User: A tryptophan on one of the target's helices lies against both a helix and a strand of this minibinder. The target is a bacterial serine hydrolase family protein.

Target sequence: MKHQRVFIIHGWDGYPQEGWFPWLKRELEKHGFETHVPAMPNPDKPKIREWVSELHNVIGEADEMTYLVGHSIGAQAVLRYISELLPDSAVGGISQLNSERDGDSQTLARNPN

Starting binder, the current lead: PPPSVVRVRIYLRKGGKKELSEEEKKEIVDLVLRVILEEAKEREEGRSPSILVIVLEDEEEEEQ

In silico complex, binder last:
Amino acid sequence: MKHQRVFIIHGWDGYPQEGWFPWLKRELEKHGFETHVPAMPNPDKPKIREWVSELHNVIGEADEMTYLVGHSIGAQAVLRYISELLPDSAVGGISQLNSERDGDSQTLARNPN
Amino acid sequence: PPPSVVRVRIYLRKGGKKELSEEEKKEIVDLVLRVILEEAKEREEGRSPSILVIVLEDEEEEEQ
């Protein structure tokens, strides 16, 4: 049986154990997700080409059982990795973005002032 | 074989380029976890040939 996999990609000058990454990894593992927080190469001098190559190494071939979480430049690397797999992926992703902002705005609005 | 659709959800966090408070970290963890769990449920209930990508952007990174 296929396992659902989550990859959490840190941003510039980041590392796997910083911030909220270990917390999210623990929670996802409690729900049965195989969760990875890989260390991207040269995080203080990130190069998208190098990060995308590492994503290919650690993810292999992403599929419908794969969830990718990217922060800042880590997300940029993830999207570039995805574009190499799915030439038309950006169109589908853009349409879904508009529907998800309402859920997140509730959390942000709690501290507007 | 790669899926034909990618879902991208973008969430903005004020001041997220630096350190986050424990409350802010919890908010991010709760949000992302909920998004992933909801997507997994939709996949179980029907066909969903897509990869989910969650993008967390800092508000100070509006330039591309």
């Amino acid at each position: 049986m296929k396992h659902q996999r989550v990859f959490i990609i840190h941003g510039w000058d980041g590392y796997p154990q910083e911030g909220w990454f270990p917390w999210l990894k623990r929670e996802l593992e409690k729900h049965g997700f195989e969760t990875h927080v890989p260390a991207m190469p040269n995080p203080d001098k990130p190069k998208i080409r190098e990060w995308v190559s590492e994503l290919h190494n650690v993810i292999g071939e992403a599929d419908e059982m794969t969830y990718l979480v990217g922060h800042s430049i880590g997300a940029q690397a993830v999207l570039r990795y995805i574009s190499e797999l799915l030439p038309d992926s950006a169109v589908g992703g853009i349409s879904q973005l508009n529907s998800e902002r309402d859920g997140d705005s509730q959390t942000l609005a709690r501290n507007p002032n | 074989p790669p899926p034909s659709v990618v879902r991208v959800r973008i969430y903005l966090r004020k001041g997220g380029k630096k350190e986050l408070s424990e409350e802010e970290k919890k908010e991010i963890v709760d949000l992302v976890l909920r998004v992933i769990l909801e997507e997994a449920k939709e996949r179980e209930e029907g066909r969903s040939p897509s990869i989910l990508v969650i993008v967390l952007e800092d508000e100070e990174e509006e330039e591309q």

How do they fit together?

Reply: That tryptophan is the target's Trp20. The binder's helix runs past it and along target Trp23, Leu24, Leu28 and His31, while the binder's second strand pairs with the target strand around Leu68 and Gly70. Every structure and outcome here is a computed prediction, with no measured affinity behind it.

User: Arg43, on the binder's helix, rests against target Met65. Is Arg43→Val a predicted upgrade for binding?

Reply: No, it's a sideways move. Valine only grazes target Lys2 and Met65, and binder Arg9 gains a hydrogen bond to the target's Gly93 backbone. The long, charged side chain seems dispensable here. The current lead stays.

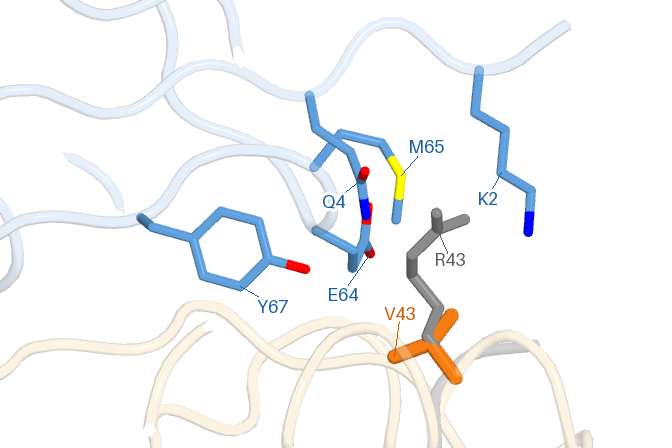
Arg43→Val near target Lys2 and Met65, with the old side chain gray, the new one orange and target residues blue. Only one of the repeated predictions is pictured each time, with dashes for its possible hydrogen bonds; the text counts only contacts that most of the models share.

User: Arg9, on the binder's first strand, just brushes target Leu97. True or false: Arg9→His weakens predicted binding.

Reply: False; it barely shifts. Histidine makes similarly faint contact with target Gln96, so there is probably little to lose. The mutation isn't kept.

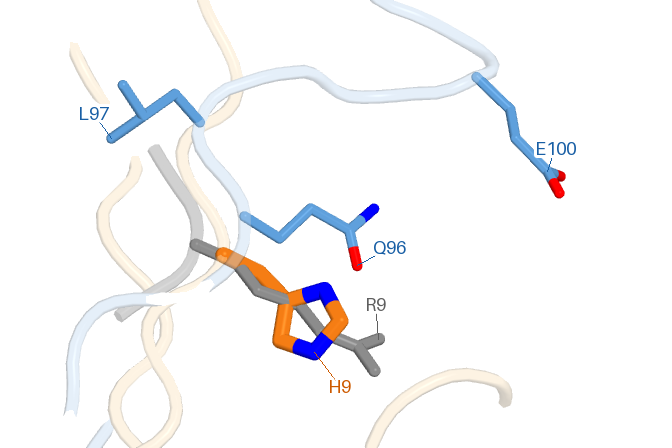
Arg9→His beside target Gln96 and Leu97.

User: Ile51, on the binder's second strand, meets target Ala62, Asp63 and Ile82. Does the Ile51→Leu variant hold on more tightly in the model?

Reply: Seemingly not; its predicted grip stays similar. Leucine keeps target Ala62 and Ile82 and trades Asp63 for Thr66. Either hydrophobic shape appears to fit, and Ile51 stays.

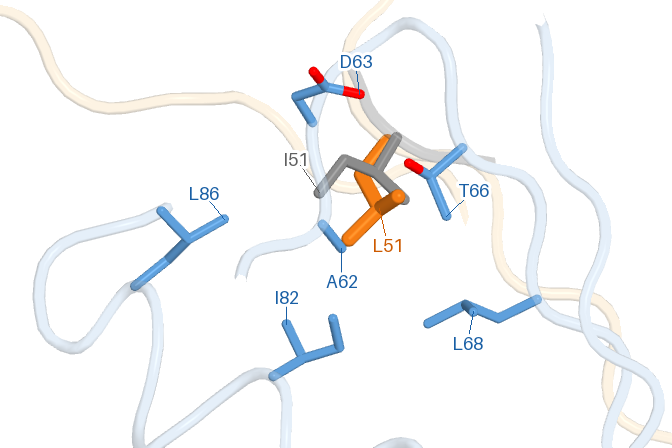
Ile51→Leu among target Ala62, Asp63, Thr66 and Ile82.

User: Binder Val29, on the helix, touches target Trp23 and Leu24. Binder Leu56, on the second strand, contacts target Trp20, Val69 and His71, with backbone hydrogen bonds to Gly70 and Ser72. Should Val29→Leu/Leu56→Asn be considered a downgrade?

Reply: Yes, a predicted downgrade, so it is dropped. The binder shifts position. Leu29 adds target Glu27 to its contacts, but Asn56 loses the packing and backbone bonds. A polar amide probably suits that nonpolar patch poorly, though neither mutation is tested alone.

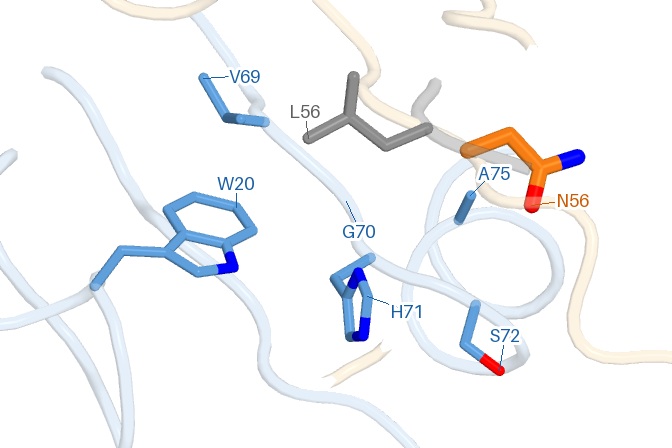
Leu56→Asn near target Trp20, Gly70, His71 and Ser72.

User: Leu37, on the binder's helix, lies against target His31 and Phe33, and Asp58, on its second strand, hydrogen-bonds to target His71. Is modelled binding enhanced by Leu37→Asn/Asp58→Ala?

Reply: No, it is predicted to diminish, and the current lead stands. Neither new residue keeps steady contact with the target. Losing the ring packing, the hydrogen bond or both could be responsible.

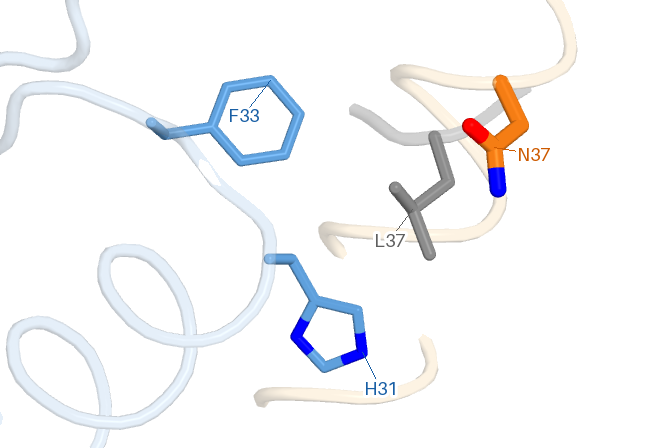
Leu37→Asn near target His31 and Phe33.

User: Binder Arg43 touches target Met65, while Ile54, in the binder's second strand, contacts target Val69 and bonds to the Leu68 and Gly70 backbone. Can you tell me whether Arg43→Leu/Ile54→Asn damages the interface?

Reply: Yes, predicted binding suffers badly, so both are discarded. The binder moves, Leu43 meets target Glu64, and Asn54 has no lasting contact, even through its backbone. Since valine is tolerated at 43, suspicion falls on Asn54: asparagine favors strands less than isoleucine and is a poor partner for target Val69.

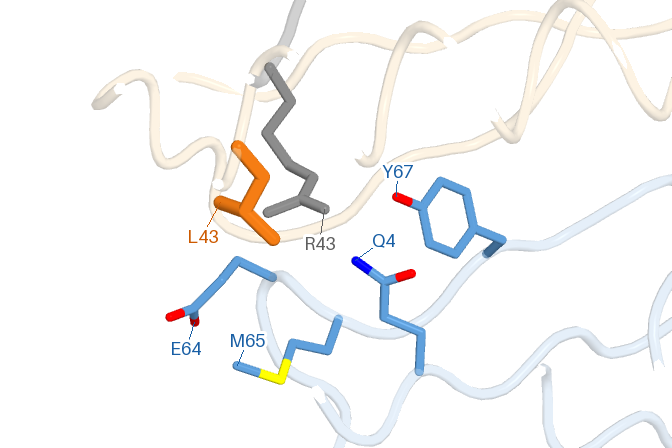
Arg43→Leu beside target Glu64 and Met65.

User: Val6, on the binder's first strand, leans on target Ile82. Is Val6→Ile an upgrade?

Reply: No, the prediction is a sideways move. Isoleucine also reaches target Leu86, but the extra contact brings no evident benefit, and Val6 remains.

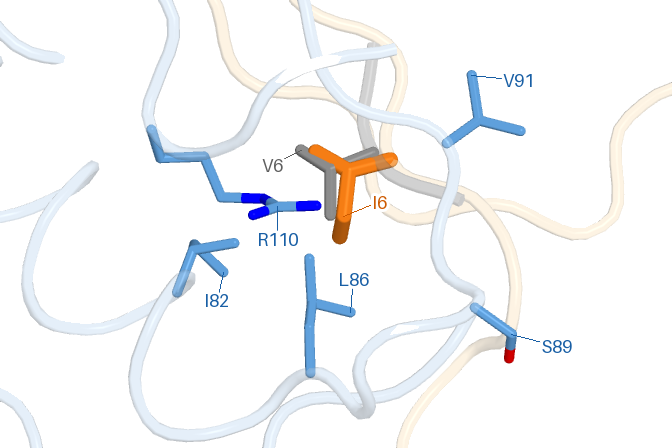
Val6→Ile beside target Ile82 and Leu86.

User: Leu52, on the binder's second strand, sits against target Tyr67 and bonds to the Leu68 backbone; binder Arg43 still touches target Met65. True or false: Arg43→Glu/Leu52→His makes a weaker binder in the model.

Reply: True, it is predicted to weaken and isn't kept. His52 retains leucine's contacts, Glu43 only skims target Glu64 and Met65, and the binder shifts. The contacts don't settle the cause; repulsion from target Glu64 and greater polarity at 52 are both possibilities.

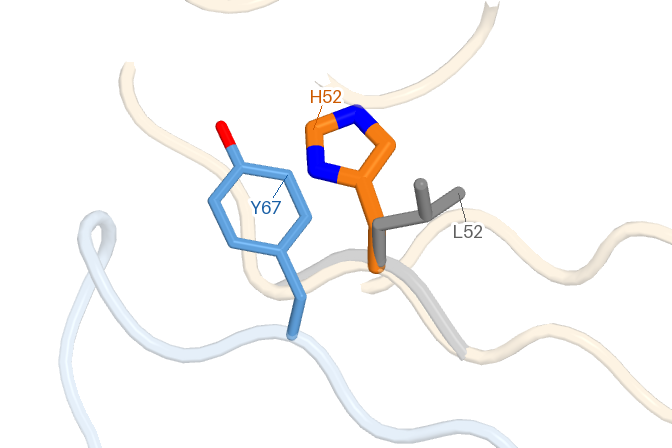
Leu52→His against target Tyr67.

User: Tyr11, on the binder's first strand, has no stable target contact, while binder Leu37 covers target His31 and Phe33. Does Tyr11→His/Leu37→Ala hold on more tightly?

Reply: Seemingly not; its predicted grip loosens, leaving the current lead in place. His11 reaches target Glu100, but Ala37 falls short of both rings. Both variants that remove this packing fare worse, which suggests that hydrophobic bulk matters at 37, although each carries another mutation.

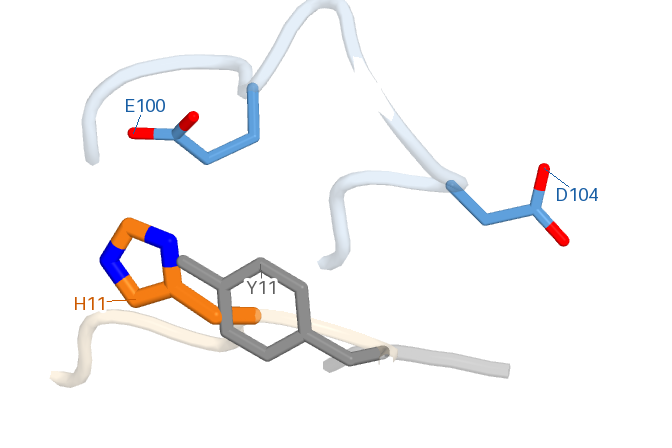
Tyr11→His near target Glu100 and Asp104.

User: Leu33, midway along the binder's helix, nestles against target Glu27, Leu28 and His31. Should Leu33→Arg count as a downgrade?

Reply: Yes, a large predicted downgrade, and it is set aside. Arginine merely brushes target His31. The binder shifts, losing the contact of its Ile36 with target Tyr67 and the bond from its Asp58 to target His71. A long, charged side chain probably cannot settle against target Leu28, even with acidic Glu27 nearby.

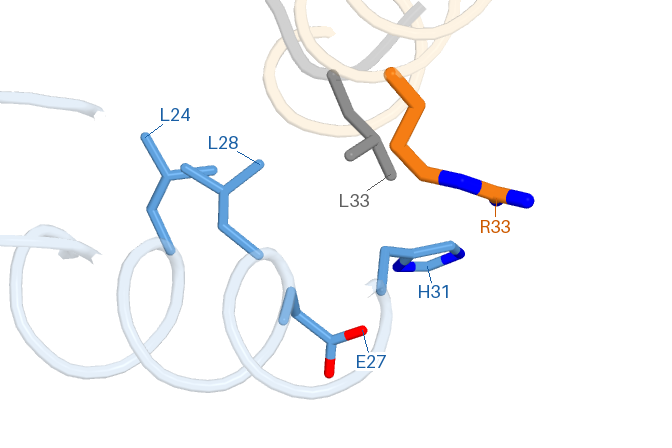
Leu33→Arg near target Glu27, Leu28 and His31.

User: Val32, on the same binder helix, contacts target Leu24 and Val69. Is computed binding enhanced by Val32→Ile?

Reply: No, it is essentially unaltered. Isoleucine keeps those partners and adds target Trp20. There seems to be room for the extra carbon but no need for it, so Val32 stays.

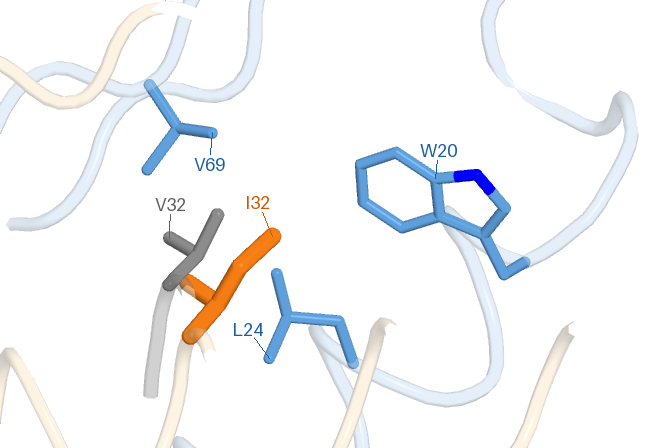
Val32→Ile among target Trp20, Leu24 and Val69.

User: Returning to binder Leu37, against target His31 and Phe33, would you be able to say whether Leu37→Ile damages the interface?

Reply: No, predicted binding likely holds. Isoleucine retains target His31 but lets go of Phe33, so partial coverage by a sizeable hydrophobic residue may suffice. The current lead is unchanged.

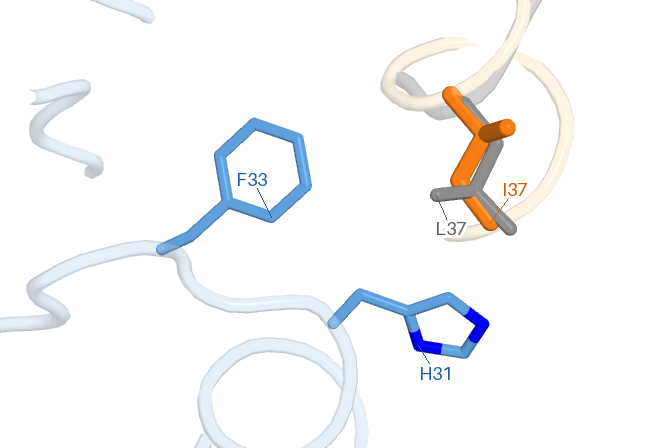
Leu37→Ile near target His31 and Phe33.

User: Val8, on the binder's first strand, is in faint contact with target Leu79 and Gly93. Is Val8→Thr an upgrade?

Reply: No, it's predicted to be a sideways move, and isn't adopted. Thr8 meets target Ile94 and forms backbone hydrogen bonds with Gly93 and Ser95. Why these bring no gain is unclear from the contacts.

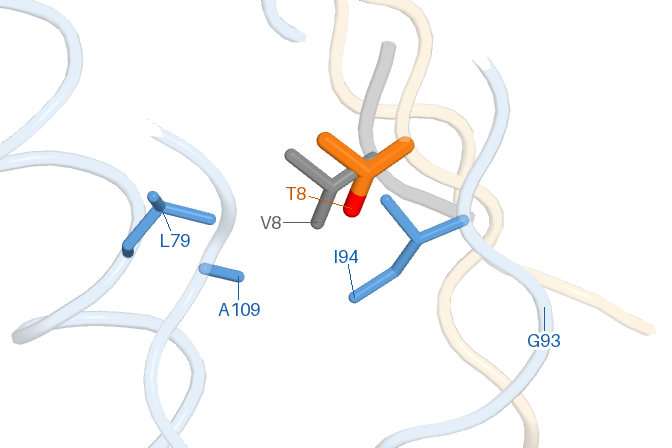
Val8→Thr near target Leu79, Gly93 and Ile94.

User: Lys25, early in the binder's helix, lies across target Gly19, Trp20 and Trp23. True or false: Lys25→Gln weakens modelled binding.

Reply: False; it hardly changes. Glutamine loses target Gly19 but still covers both tryptophans, suggesting that packing on the rings matters more than positive charge. Lys25 is retained.

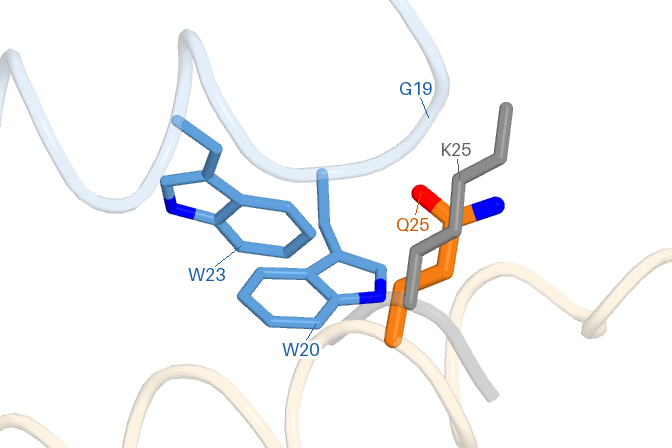
Lys25→Gln beside target Gly19, Trp20 and Trp23.

User: Binder Ile54 pairs with the backbone of target Leu68 and Gly70 and touches Val69. Does Ile54→Leu hold on more tightly?

Reply: Seemingly not; the computed grip is similar, so Ile54 stays. Leucine preserves all those contacts. Set beside the asparagine variant, this suggests that being hydrophobic matters more here than exact branching.

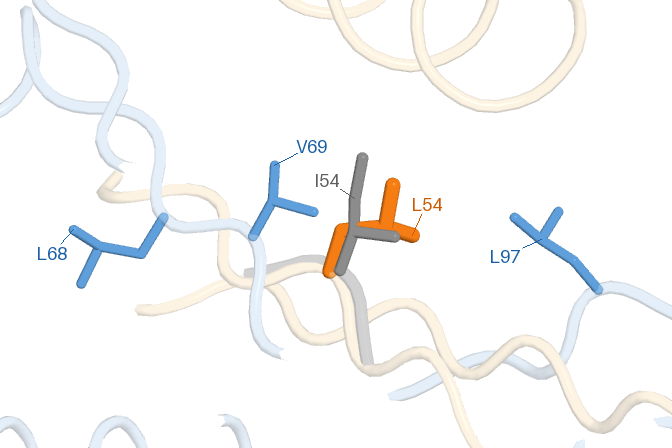
Ile54→Leu beside target Leu68 and Val69.

User: Glu39, on the binder's helix, rests on target Tyr67. Binder Leu56 touches target Trp20, Val69 and His71 and bonds to the Gly70 and Ser72 backbone. Should Glu39→Gln/Leu56→Val be considered a downgrade?

Reply: No, a predicted upgrade, and it becomes the current lead. Gln39 stays on target Tyr67, Val56 keeps everything except Val69, and binder Leu12 gains a backbone hydrogen bond to target Asn98. Valine favors strands and, unlike asparagine, stays nonpolar; glutamine removes a negative charge near target Glu64. Either could help, and their effects can't be separated.

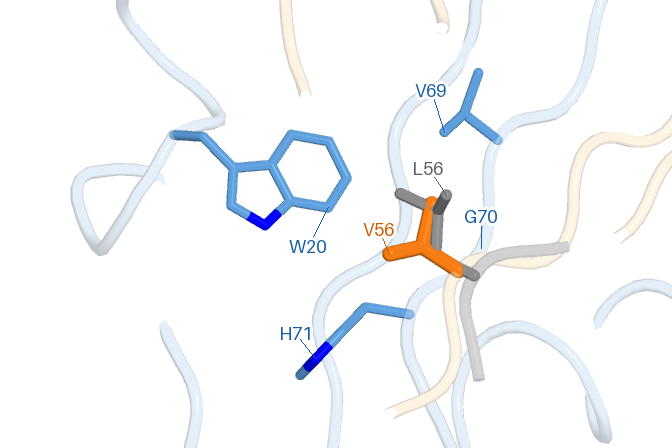
Leu56→Val near target Trp20, Val69, Gly70 and His71.

User: In this current lead, binder Leu33 touches target Leu28 and His31. Is predicted binding enhanced by Leu33→Thr?

Reply: Yes, enhanced, and the mutation is carried forward. Threonine sits against target Glu27 and Leu28, and the binder shifts. On its first strand, Arg7 gains target Leu79, while Val6 loses target Ile82 and Gly92, and Arg9 loses target Ser95. Given arginine's result, a compact, uncharged residue may let the helix seat better, though the contacts alone don't explain the gain.

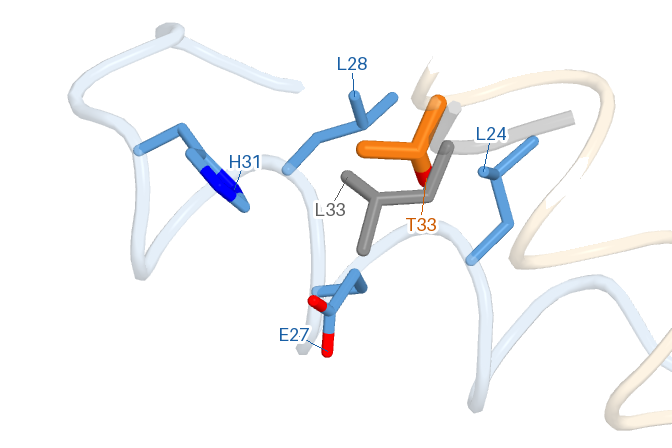
Leu33→Thr near target Glu27, Leu28 and His31.

User: Which design comes out best, and what does this target want?

Reply: The best carries Leu33→Thr/Glu39→Gln/Leu56→Val. It is predicted to bind far better than the start, with a confidently modelled interface.

Final binder: PPPSVVRVRIYLRKGGKKELSEEEKKEIVDLVTRVILEQAKEREEGRSPSILVIVVEDEEEEEQ

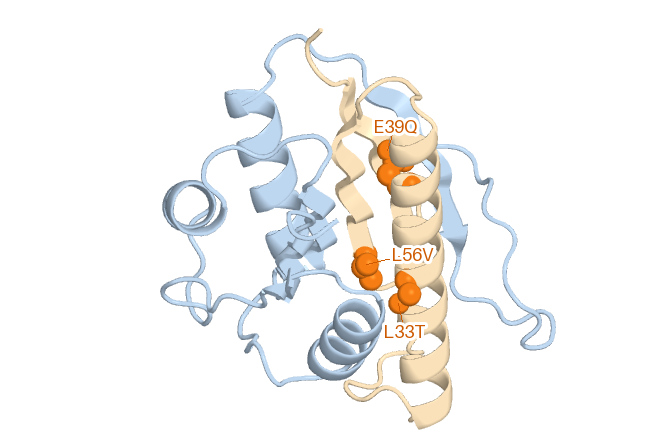
The final complex, with the target pale blue, the binder pale orange and side chains that differ from the start as orange spheres.

The predictions favor a hydrophobic binder strand, spanning 51 to 56, paired with the target backbone at Leu68, Gly70 and Ser72. Isoleucine or leucine serves at 51 and 54, and the best design has leucine at 52 and valine at 56, with Asp58 hydrogen-bonding to target His71.

On the binder's helix, they favor lysine or glutamine at 25 over the target's tryptophans, valine or isoleucine at 32 against target Leu24, compact threonine at 33 against target Leu28, and leucine or isoleucine at 37 against target His31. Binder Val29 and Ile36, both retained, complete this face, and Gln39 rests on target Tyr67. Binder Arg43 ends up hydrogen-bonding to target Gln4, Tyr67 and the Glu64 backbone, though valine does about as well in the starting design. Single changes on the binder's first strand make little predicted difference.

The clearest thing to avoid is arginine at binder position 33. On the weaker evidence of paired mutations, the predictions also disfavor asparagine at 54 or 56, alanine or asparagine at 37, and glutamate at 43 combined with histidine at 52.